Biochemist: How does a small protein cover exposed hydrophobic side chains while accommodating the charged and polar groups around them? That is the problem at this largely helical site on a GrpB family protein from Alteromonadaceae.

The target sequence: MKHRERDKIEIVPYKKAWHEQFEIAKRCLLSTLSDICVCIDHIGSTSIPDMPAKDRIDIQIGVREISPAICNTINQRISKLNLPNAYMSQDHLPPNESCRADWRKIYLQGVTEQWSFKANIHIRKIDAKNFKYALLFRDYLSIDDDTAKAYAIFKQTLATQIPDDRDLYSQLKDPVCDLIMISARRWHEQTK

The starting minibinder, 63 residues long: GKLLVEVTWEFDGREYTARVMEIDADDDDRRFLIQIFDGDEPVYKSMQIRKDGDFEFEFELEL

This is the structural model for those sequences.
């Protein structure tokens, strides 16, 4: 078995280019997946104004169903974009969540010669808990400056302390993201 | 143990603190204590063990 060296984690300052990157990817994805795709959203840290992040955008595609059959259909379509194959995957379950089906996704890396940047592409069932989680996380951090600054400091500090283990970095972030979501859900209830 | 990060923020009059520590141990595994507080009240605590590309929870206490 061969060891594969992983890239160091680097948190960079917010780049205005991330929005343009998303729009480029969205146009390509819509042209290829229009009958499957309900919506395409910019999510994650690169979608939050002034948020430092890894230089890799996160894209969420909403679909009506998650299944191996849908994954195969997606793979047939995206081959035209020279994208890597998508595969069935699983998001982490926040505290007090037990229904794994609500946290399933189809995932692929958005790496292709069609554009000059890197993306993570998450395909989730519309209105599932993981789909709503991603949108609410983005929306809340986009309007709550104090929490956004705290999250930025947390990410930068953690990456400095654990620069060599991307999976560990991601794992240790999950509880903090889930904590932020407690505040996000309270905020959402107040704005109904 | 070694404090890796501690961050506090406020929302709607509530103060939250997230703390991550690396715990010293005599074995080869790396151990991380994650603690989250709502004011003085602990609302999350876990000990996560990093082993050869995998994770194990020694314990986890949730909201």
């Amino acid at each position: 078995m061969k060891h594969r060296e992983r890239d160091k984690i680097e948190i960079v300052p917010y780049k205005k280019a991330w929005h343009e990157q998303f729009e480029i990817a969205k146009r390509c994805l819509l042209s290829t997946l229009s009958d499957i795709c309900v919506c395409i959203d910019h999510i994650g840290s690169t979608s939050i104004p002034d948020m430092p992040a890894k230089d890799r955008i996160d894209i969420q595609i909403g679909v009506r169903e998650i299944s191996p059959a849908i994954c195969n259909t997606i793979n047939q379509r995206i081959s035209k974009l020279n994208l890597p194959n998508a595969y069935m995957s699983q998001d982490h379950l926040p505290p007090n969540e037990s229904c794994r089906a609500d946290w399933r996704k189809i995932y692929l890396q958005g790496v292709t010669e069609q554009w000059s940047f890197k993306a993570n592409i998450h395909i989730r069932k519309i209105d599932a808990k993981n789909f709503k989680y991603a949108l609410l996380f983005r929306d809340y951090l986009s309007i709550d400056d104090d929490t956004a600054k705290a999250y930025a400091i947390f990410k930068q500090t953690l990456a400095t302390q654990i620069p060599d283990d991307r999976d560990l970095y991601s794992q240790l972030k999950d509880p903090v993201c889930d904590l932020i979501m407690i505040s996000a859900r309270r905020w959402h209830e107040q704005t109904k | 143990g070694k404090l890796l990060v501690e961050v506090t923020w406020e929302f709607d009059g509530r103060e939250y603190t997230a703390r991550v520590m690396e715990i010293d141990a005599d074995d080869d595994d790396r151990r991380f204590l994650i603690q989250i507080f709502d004011g003085d009240e602990p609302v999350y605590k876990s000990m996560q063990i990093r082993k050869d590309g995998d994770f194990e929870f020694e314990f986890e206490l949730e909201l």

Structural biologist: The binder meets those helices mainly with side chains from its beta strands. All structures and outcomes here are computed rather than measured, with changes in binding reflecting how a predictive model rates each variant's interface.

Biochemist: With the starting design as the current lead, what does the substitution F32Y do?

Structural biologist: The binder's Phe32, on strand 3, rests against target Leu168 and Leu172. Tyrosine is predicted to weaken binding. It keeps both contacts, so its hydroxyl may be unwelcome among the leucines. Binder Tyr16 also loses its hydrogen bond to target Arg186.

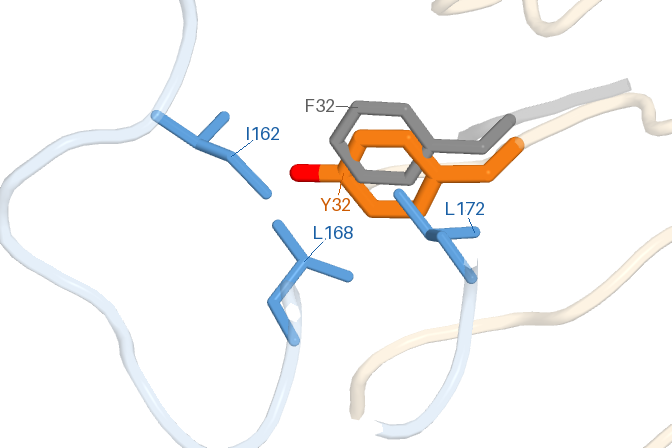
F32Y, with the old side chain gray, the new one orange, and target Ile162, Leu168 and Leu172 blue. Dashes in these pictures mark polar contacts in a single prediction; the discussion ignores those that don't recur across predictions.

Biochemist: And the same exchange on strand 1, F11Y?

Structural biologist: Phe11 contacts target Tyr140, Ser183 and Trp187. This variant ranks worse. The tyrosine trades Trp187 for Arg186, perhaps because the ring shifts to accommodate its hydroxyl.

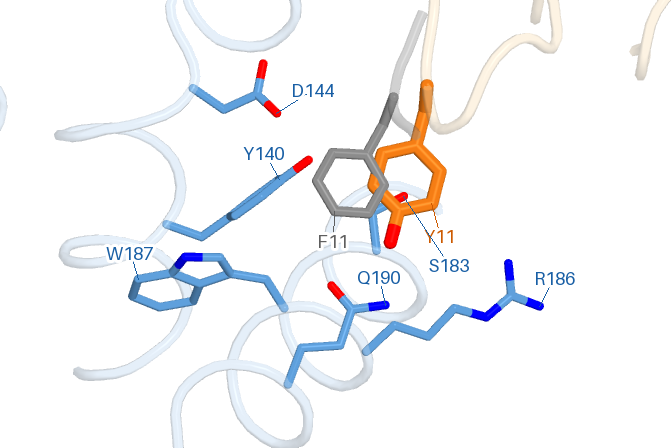
F11Y among target residues including Tyr140, Ser183, Arg186 and Trp187.

Biochemist: What about F59E?

Structural biologist: Phe59, on strand 5, has no consistent target partner. The substitution is predicted to impair binding. Glutamate finds no partner either, and binder Tyr16 loses its hydrogen bond. Direct contacts don't explain this result.

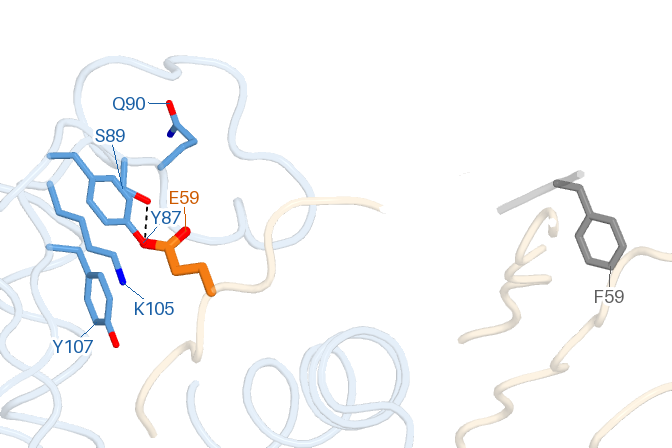
F59E, with the old binder overlaid on the new pose, near target Tyr87, Ser89, Gln90, Lys105 and Tyr107.

Biochemist: How does L4K fare?

Structural biologist: Leu4, on strand 1, lies against target Gln161 and Ile162. Lysine ranks far worse. The binder can no longer be placed reliably, so I can only infer that a charged side chain replaces leucine's nonpolar packing poorly.

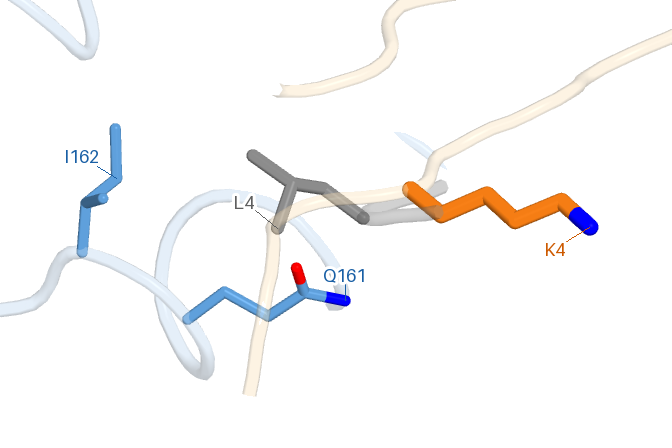
L4K beside target Gln161 and Ile162.

Biochemist: What happens at the binder's C terminus with L63S?

Structural biologist: Leu63 touches target Ile182. Serine is predicted to weaken binding. It makes no lasting contact, probably being too small and polar. The binder also loses the Tyr16 hydrogen bond and the contact of its Ile36 with target Pro175.

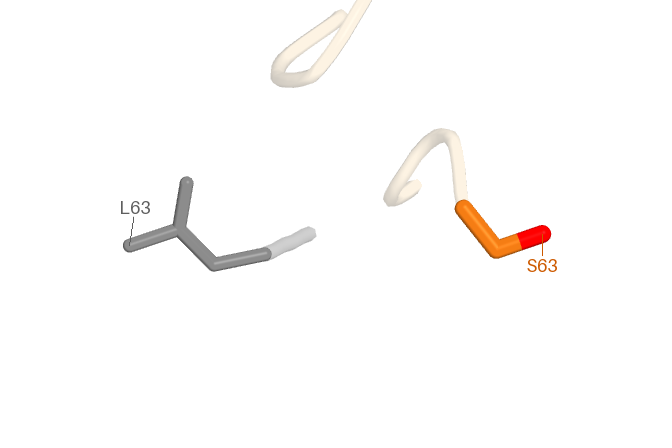
L63S, with the old binder overlaid on the new pose and no target residue close enough to draw.

Biochemist: And R30Y, on strand 3?

Structural biologist: Arg30 only grazes target Leu168. Tyrosine is predicted to impair binding severely, leaving the binder's placement uncertain. So slight an original contact doesn't account for a loss that large.

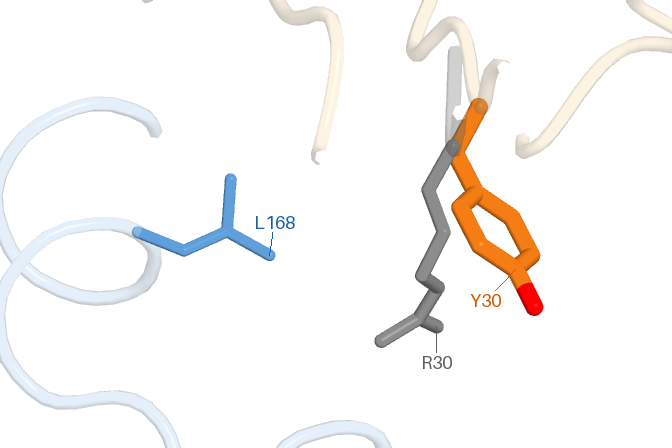
R30Y near target Leu168.

Biochemist: V5I adds a single carbon. What follows?

Structural biologist: Val5, on strand 1, fits against target Phe154 and Thr157. The variant ranks far worse, with no dependable arrangement of the complex. Both side chains are hydrophobic and beta-branched, which suggests that space is limiting.

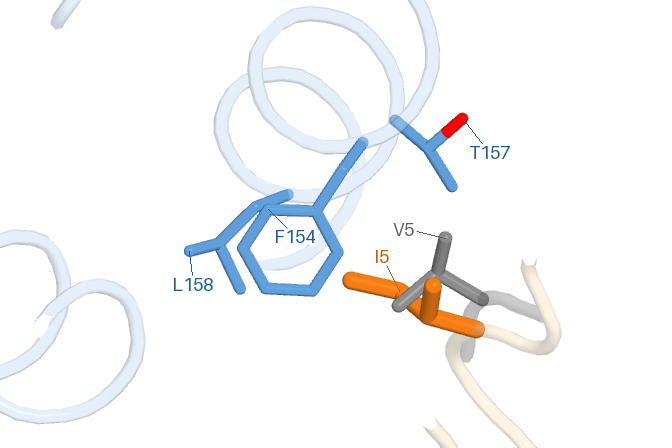
V5I with target Phe154, Thr157 and Leu158.

Biochemist: What does I34K do?

Structural biologist: Ile34, on strand 3, meets target Leu172 and Pro175. Lysine is predicted to weaken binding greatly, and no trustworthy pose emerges. Burying a charge against those nonpolar residues would probably be costly.

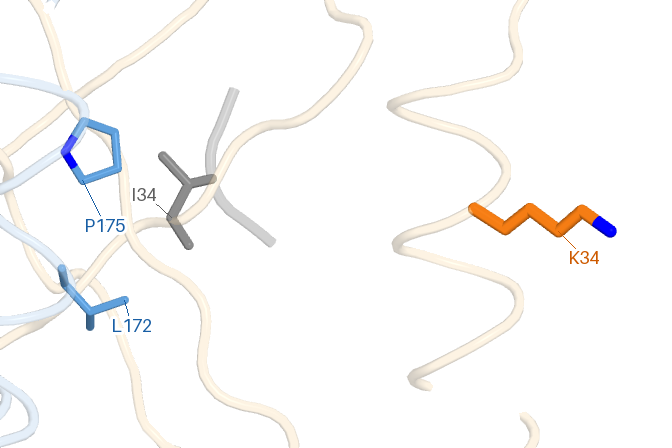
I34K, overlaid on the earlier design's pose, with target Leu172 and Pro175.

Biochemist: And R50M?

Structural biologist: Arg50, on strand 4, forms a salt bridge with target Asp165. Methionine ranks far worse, and the docking becomes uncertain. A neutral side chain cannot supply that charge pairing, which may help orient the binder.

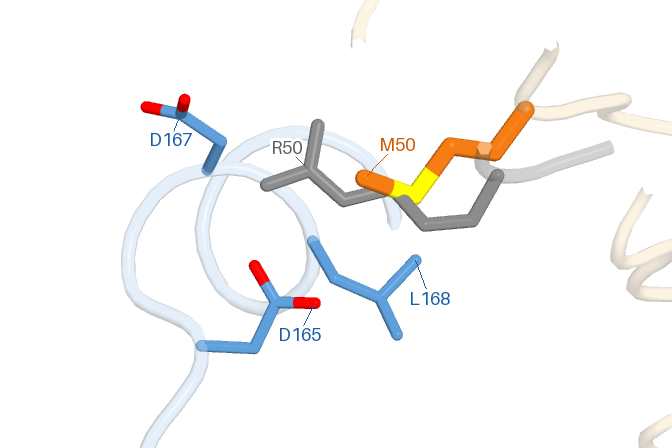
R50M near target Asp165, Asp167 and Leu168.

Biochemist: How about D12L, in a loop?

Structural biologist: Asp12 brushes target Gln190. Leucine is predicted to impair binding. It brushes the same residue, while binder Tyr16 loses its hydrogen bond. Aspartate may suit the loop's shape better, though the contacts don't establish that.

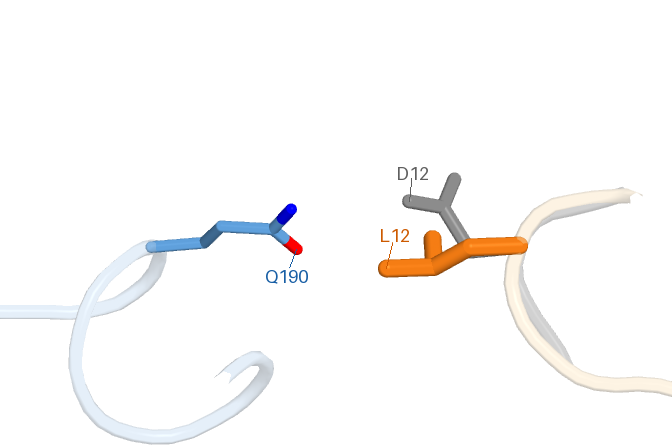
D12L beside target Gln190.

Biochemist: What comes of V7I?

Structural biologist: Val7, on strand 1, nestles among target Ala150, Ile153 and Phe154. This variant ranks worse. Isoleucine reaches the same partners, and the binder's Tyr16 hydrogen bond disappears, so the added bulk may nudge the sheet out of position.

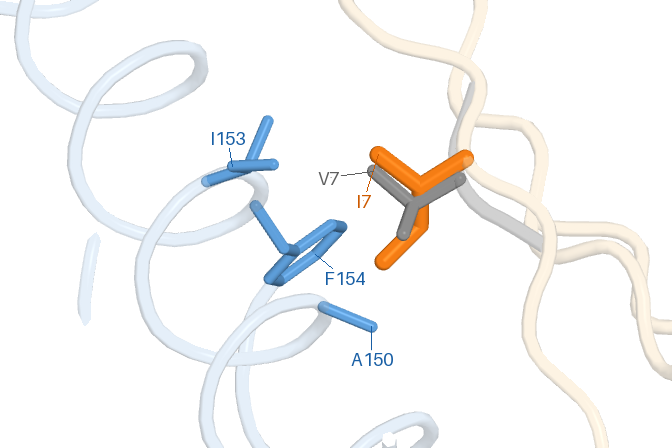
V7I with target Ala150, Ile153 and Phe154.

Biochemist: And an aromatic ring at position 5, V5F?

Structural biologist: The current lead is still the starting design, with Val5 against target Phe154 and Thr157. Phenylalanine is predicted to weaken binding sharply and gives no reliable pose. Together with isoleucine, that suggests little room for anything larger than valine.

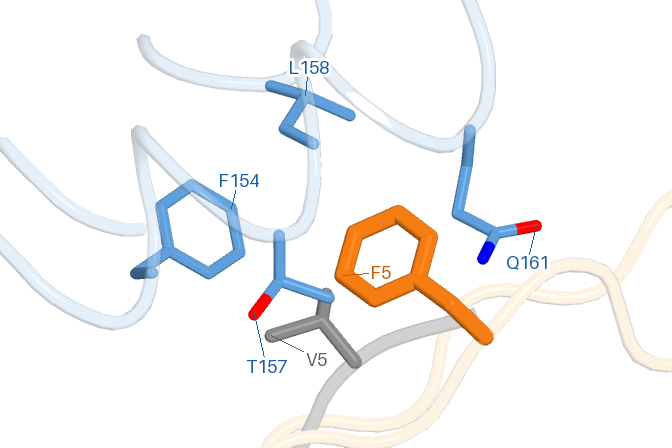
V5F near target Phe154, Thr157, Leu158 and Gln161.

Biochemist: What about D54N?

Structural biologist: Asp54, on strand 5, makes no persistent target contact. Asparagine ranks better, and this variant becomes the current lead. The new residue has no steady partner either, and binder Leu63 loses its contact with target Ile182. Removing a negative charge might help, but the contacts leave the gain unexplained.

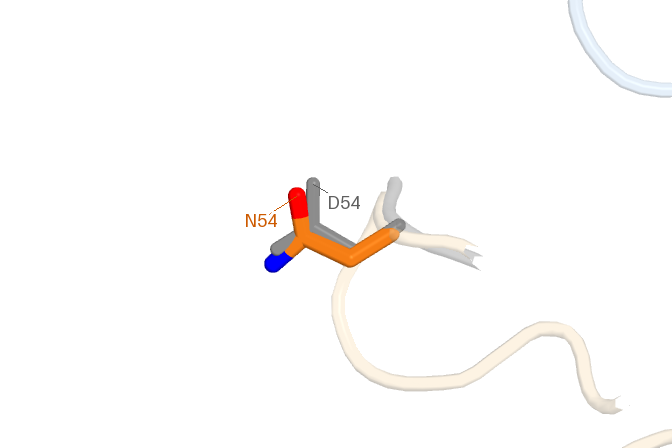
D54N, with no target residue near enough to show.

Biochemist: On that background, what does I34L do?

Structural biologist: Ile34 sits against target Leu172 and Pro175. Its isomer ranks far worse. Leucine keeps Pro175 but exchanges Leu172 for Val176. Hydrogen bonds from binder Lys2 and Gln48 to target Gln161 and Gln171, respectively, vanish. Target Leu168 now meets binder Arg50 instead of Phe55, and binder Phe11 gains target Arg186. The altered branching seems to shift the interface, so shape probably matters here as well as hydrophobicity.

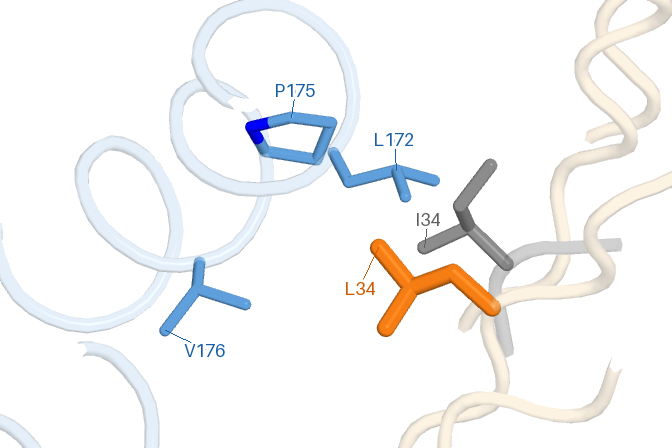
I34L with target Leu172, Pro175 and Val176.

Biochemist: And V20A?

Structural biologist: Val20, on strand 2, leans on target Phe154. Alanine is predicted to impair binding. It loses that contact, presumably for lack of reach, and although binder Ala18 now touches Phe154, that apparently doesn't compensate.

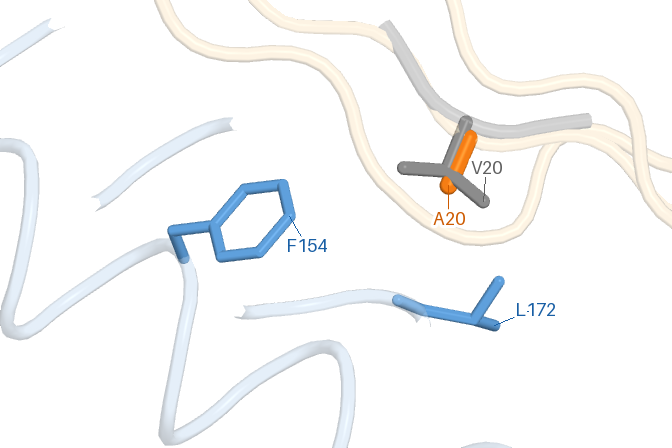
V20A near target Phe154 and Leu172.

Biochemist: How does Y16I fare?

Structural biologist: Tyr16, on strand 2, contacts target Leu179 and hydrogen-bonds to Arg186. Isoleucine is predicted to improve binding and joins D54N in the current lead. It only skims Leu179. Binder Phe11 trades target Trp187 for Arg186, binder Val7 loses target Ala150, and binder Glu10 approaches the like-charged target Asp146.

Those changes don't readily explain a gain, though isoleucine's preference for strands may contribute. The hydrogen bond proves dispensable in this prediction, which cautions against blaming earlier setbacks on its loss.

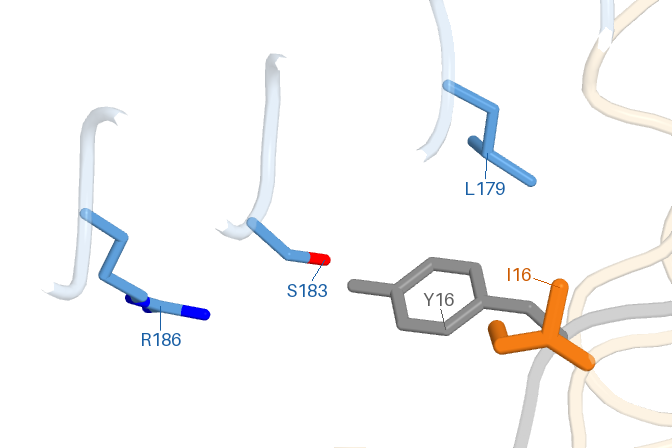
Y16I beside target Leu179, Ser183 and Arg186.

Biochemist: What does F11L do?

Structural biologist: In the current lead, Phe11 touches target Ser183 and Arg186. Leucine is predicted to strengthen binding and is kept. It contacts target Tyr140, Thr147, Leu179 and Ser183. Binder Trp9 gains a hydrogen bond to Thr147, while binder Val7 and Ala18 pick up target Ala150 and Phe154, respectively. A smaller hydrophobic residue may let the sheet settle closer. That would fit the loss with the larger tyrosine, although its background differs.

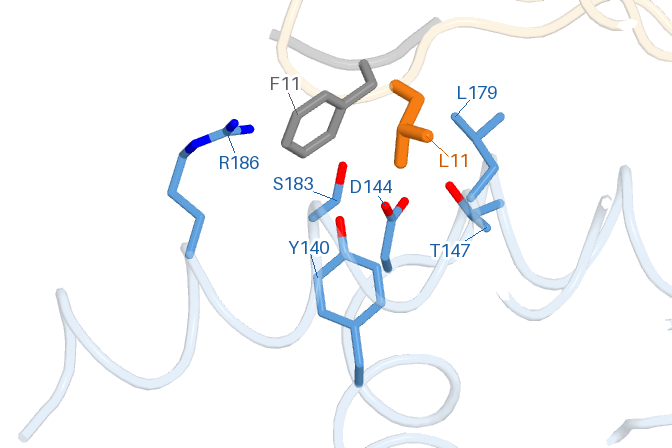
F11L among target Tyr140, Asp144, Thr147, Leu179, Ser183 and Arg186.

Biochemist: Which design ranks best overall?

Structural biologist: The one carrying F11L+Y16I+D54N. It ranks far better than the start, and its interface is predicted with confidence.

Its sequence: GKLLVEVTWELDGREITARVMEIDADDDDRRFLIQIFDGDEPVYKSMQIRKDGNFEFEFELEL

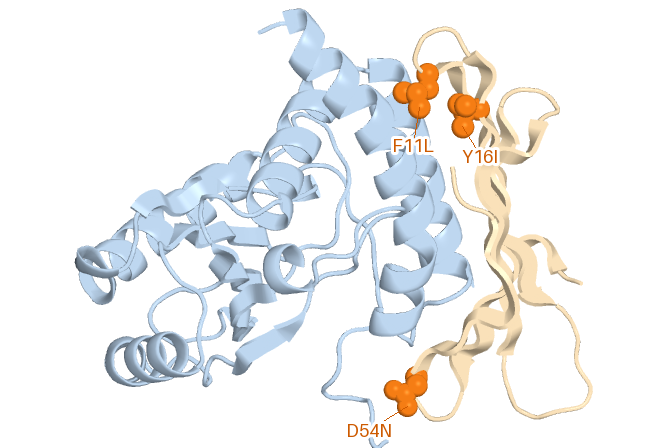
The final complex, with the target pale blue, the binder pale orange, and the F11L, Y16I and D54N side chains as orange spheres.

Biochemist: So what does this target want from a binder?

Structural biologist: The predictions favor a closely fitted hydrophobic sheet. Binder valines at 5, 7 and 20 gather around target Phe154, while binder Phe32 and Ile34 cover target Leu168, Leu172 and Pro175. The binder's Trp9, Leu11, Ile16 and Ile36 surround target Leu179, with aliphatic side chains preferred over the aromatics tried at 11 and 16. Leucine is favored over the polar replacements at 4 and 63, and asparagine over aspartate at 54.

Polar partners line the edges. Binder Arg50 pairs with target Asp165, and in the final model binder Asp12 forms a salt bridge with target Arg186 and a hydrogen bond with Ser183. Binder Lys2, Trp9 and Gln48 add hydrogen bonds, though no substitution tests them.

The predictions argue against enlarging the valines at 5 and 7, shrinking the one at 20, adding hydroxyls to the rings at 11 and 32, or putting lysine at 4 or 34. They also favor keeping the charge at 50 and isoleucine's branching at 34, and they call for care with binder Arg30 and Phe59, despite how little of the target those residues touch.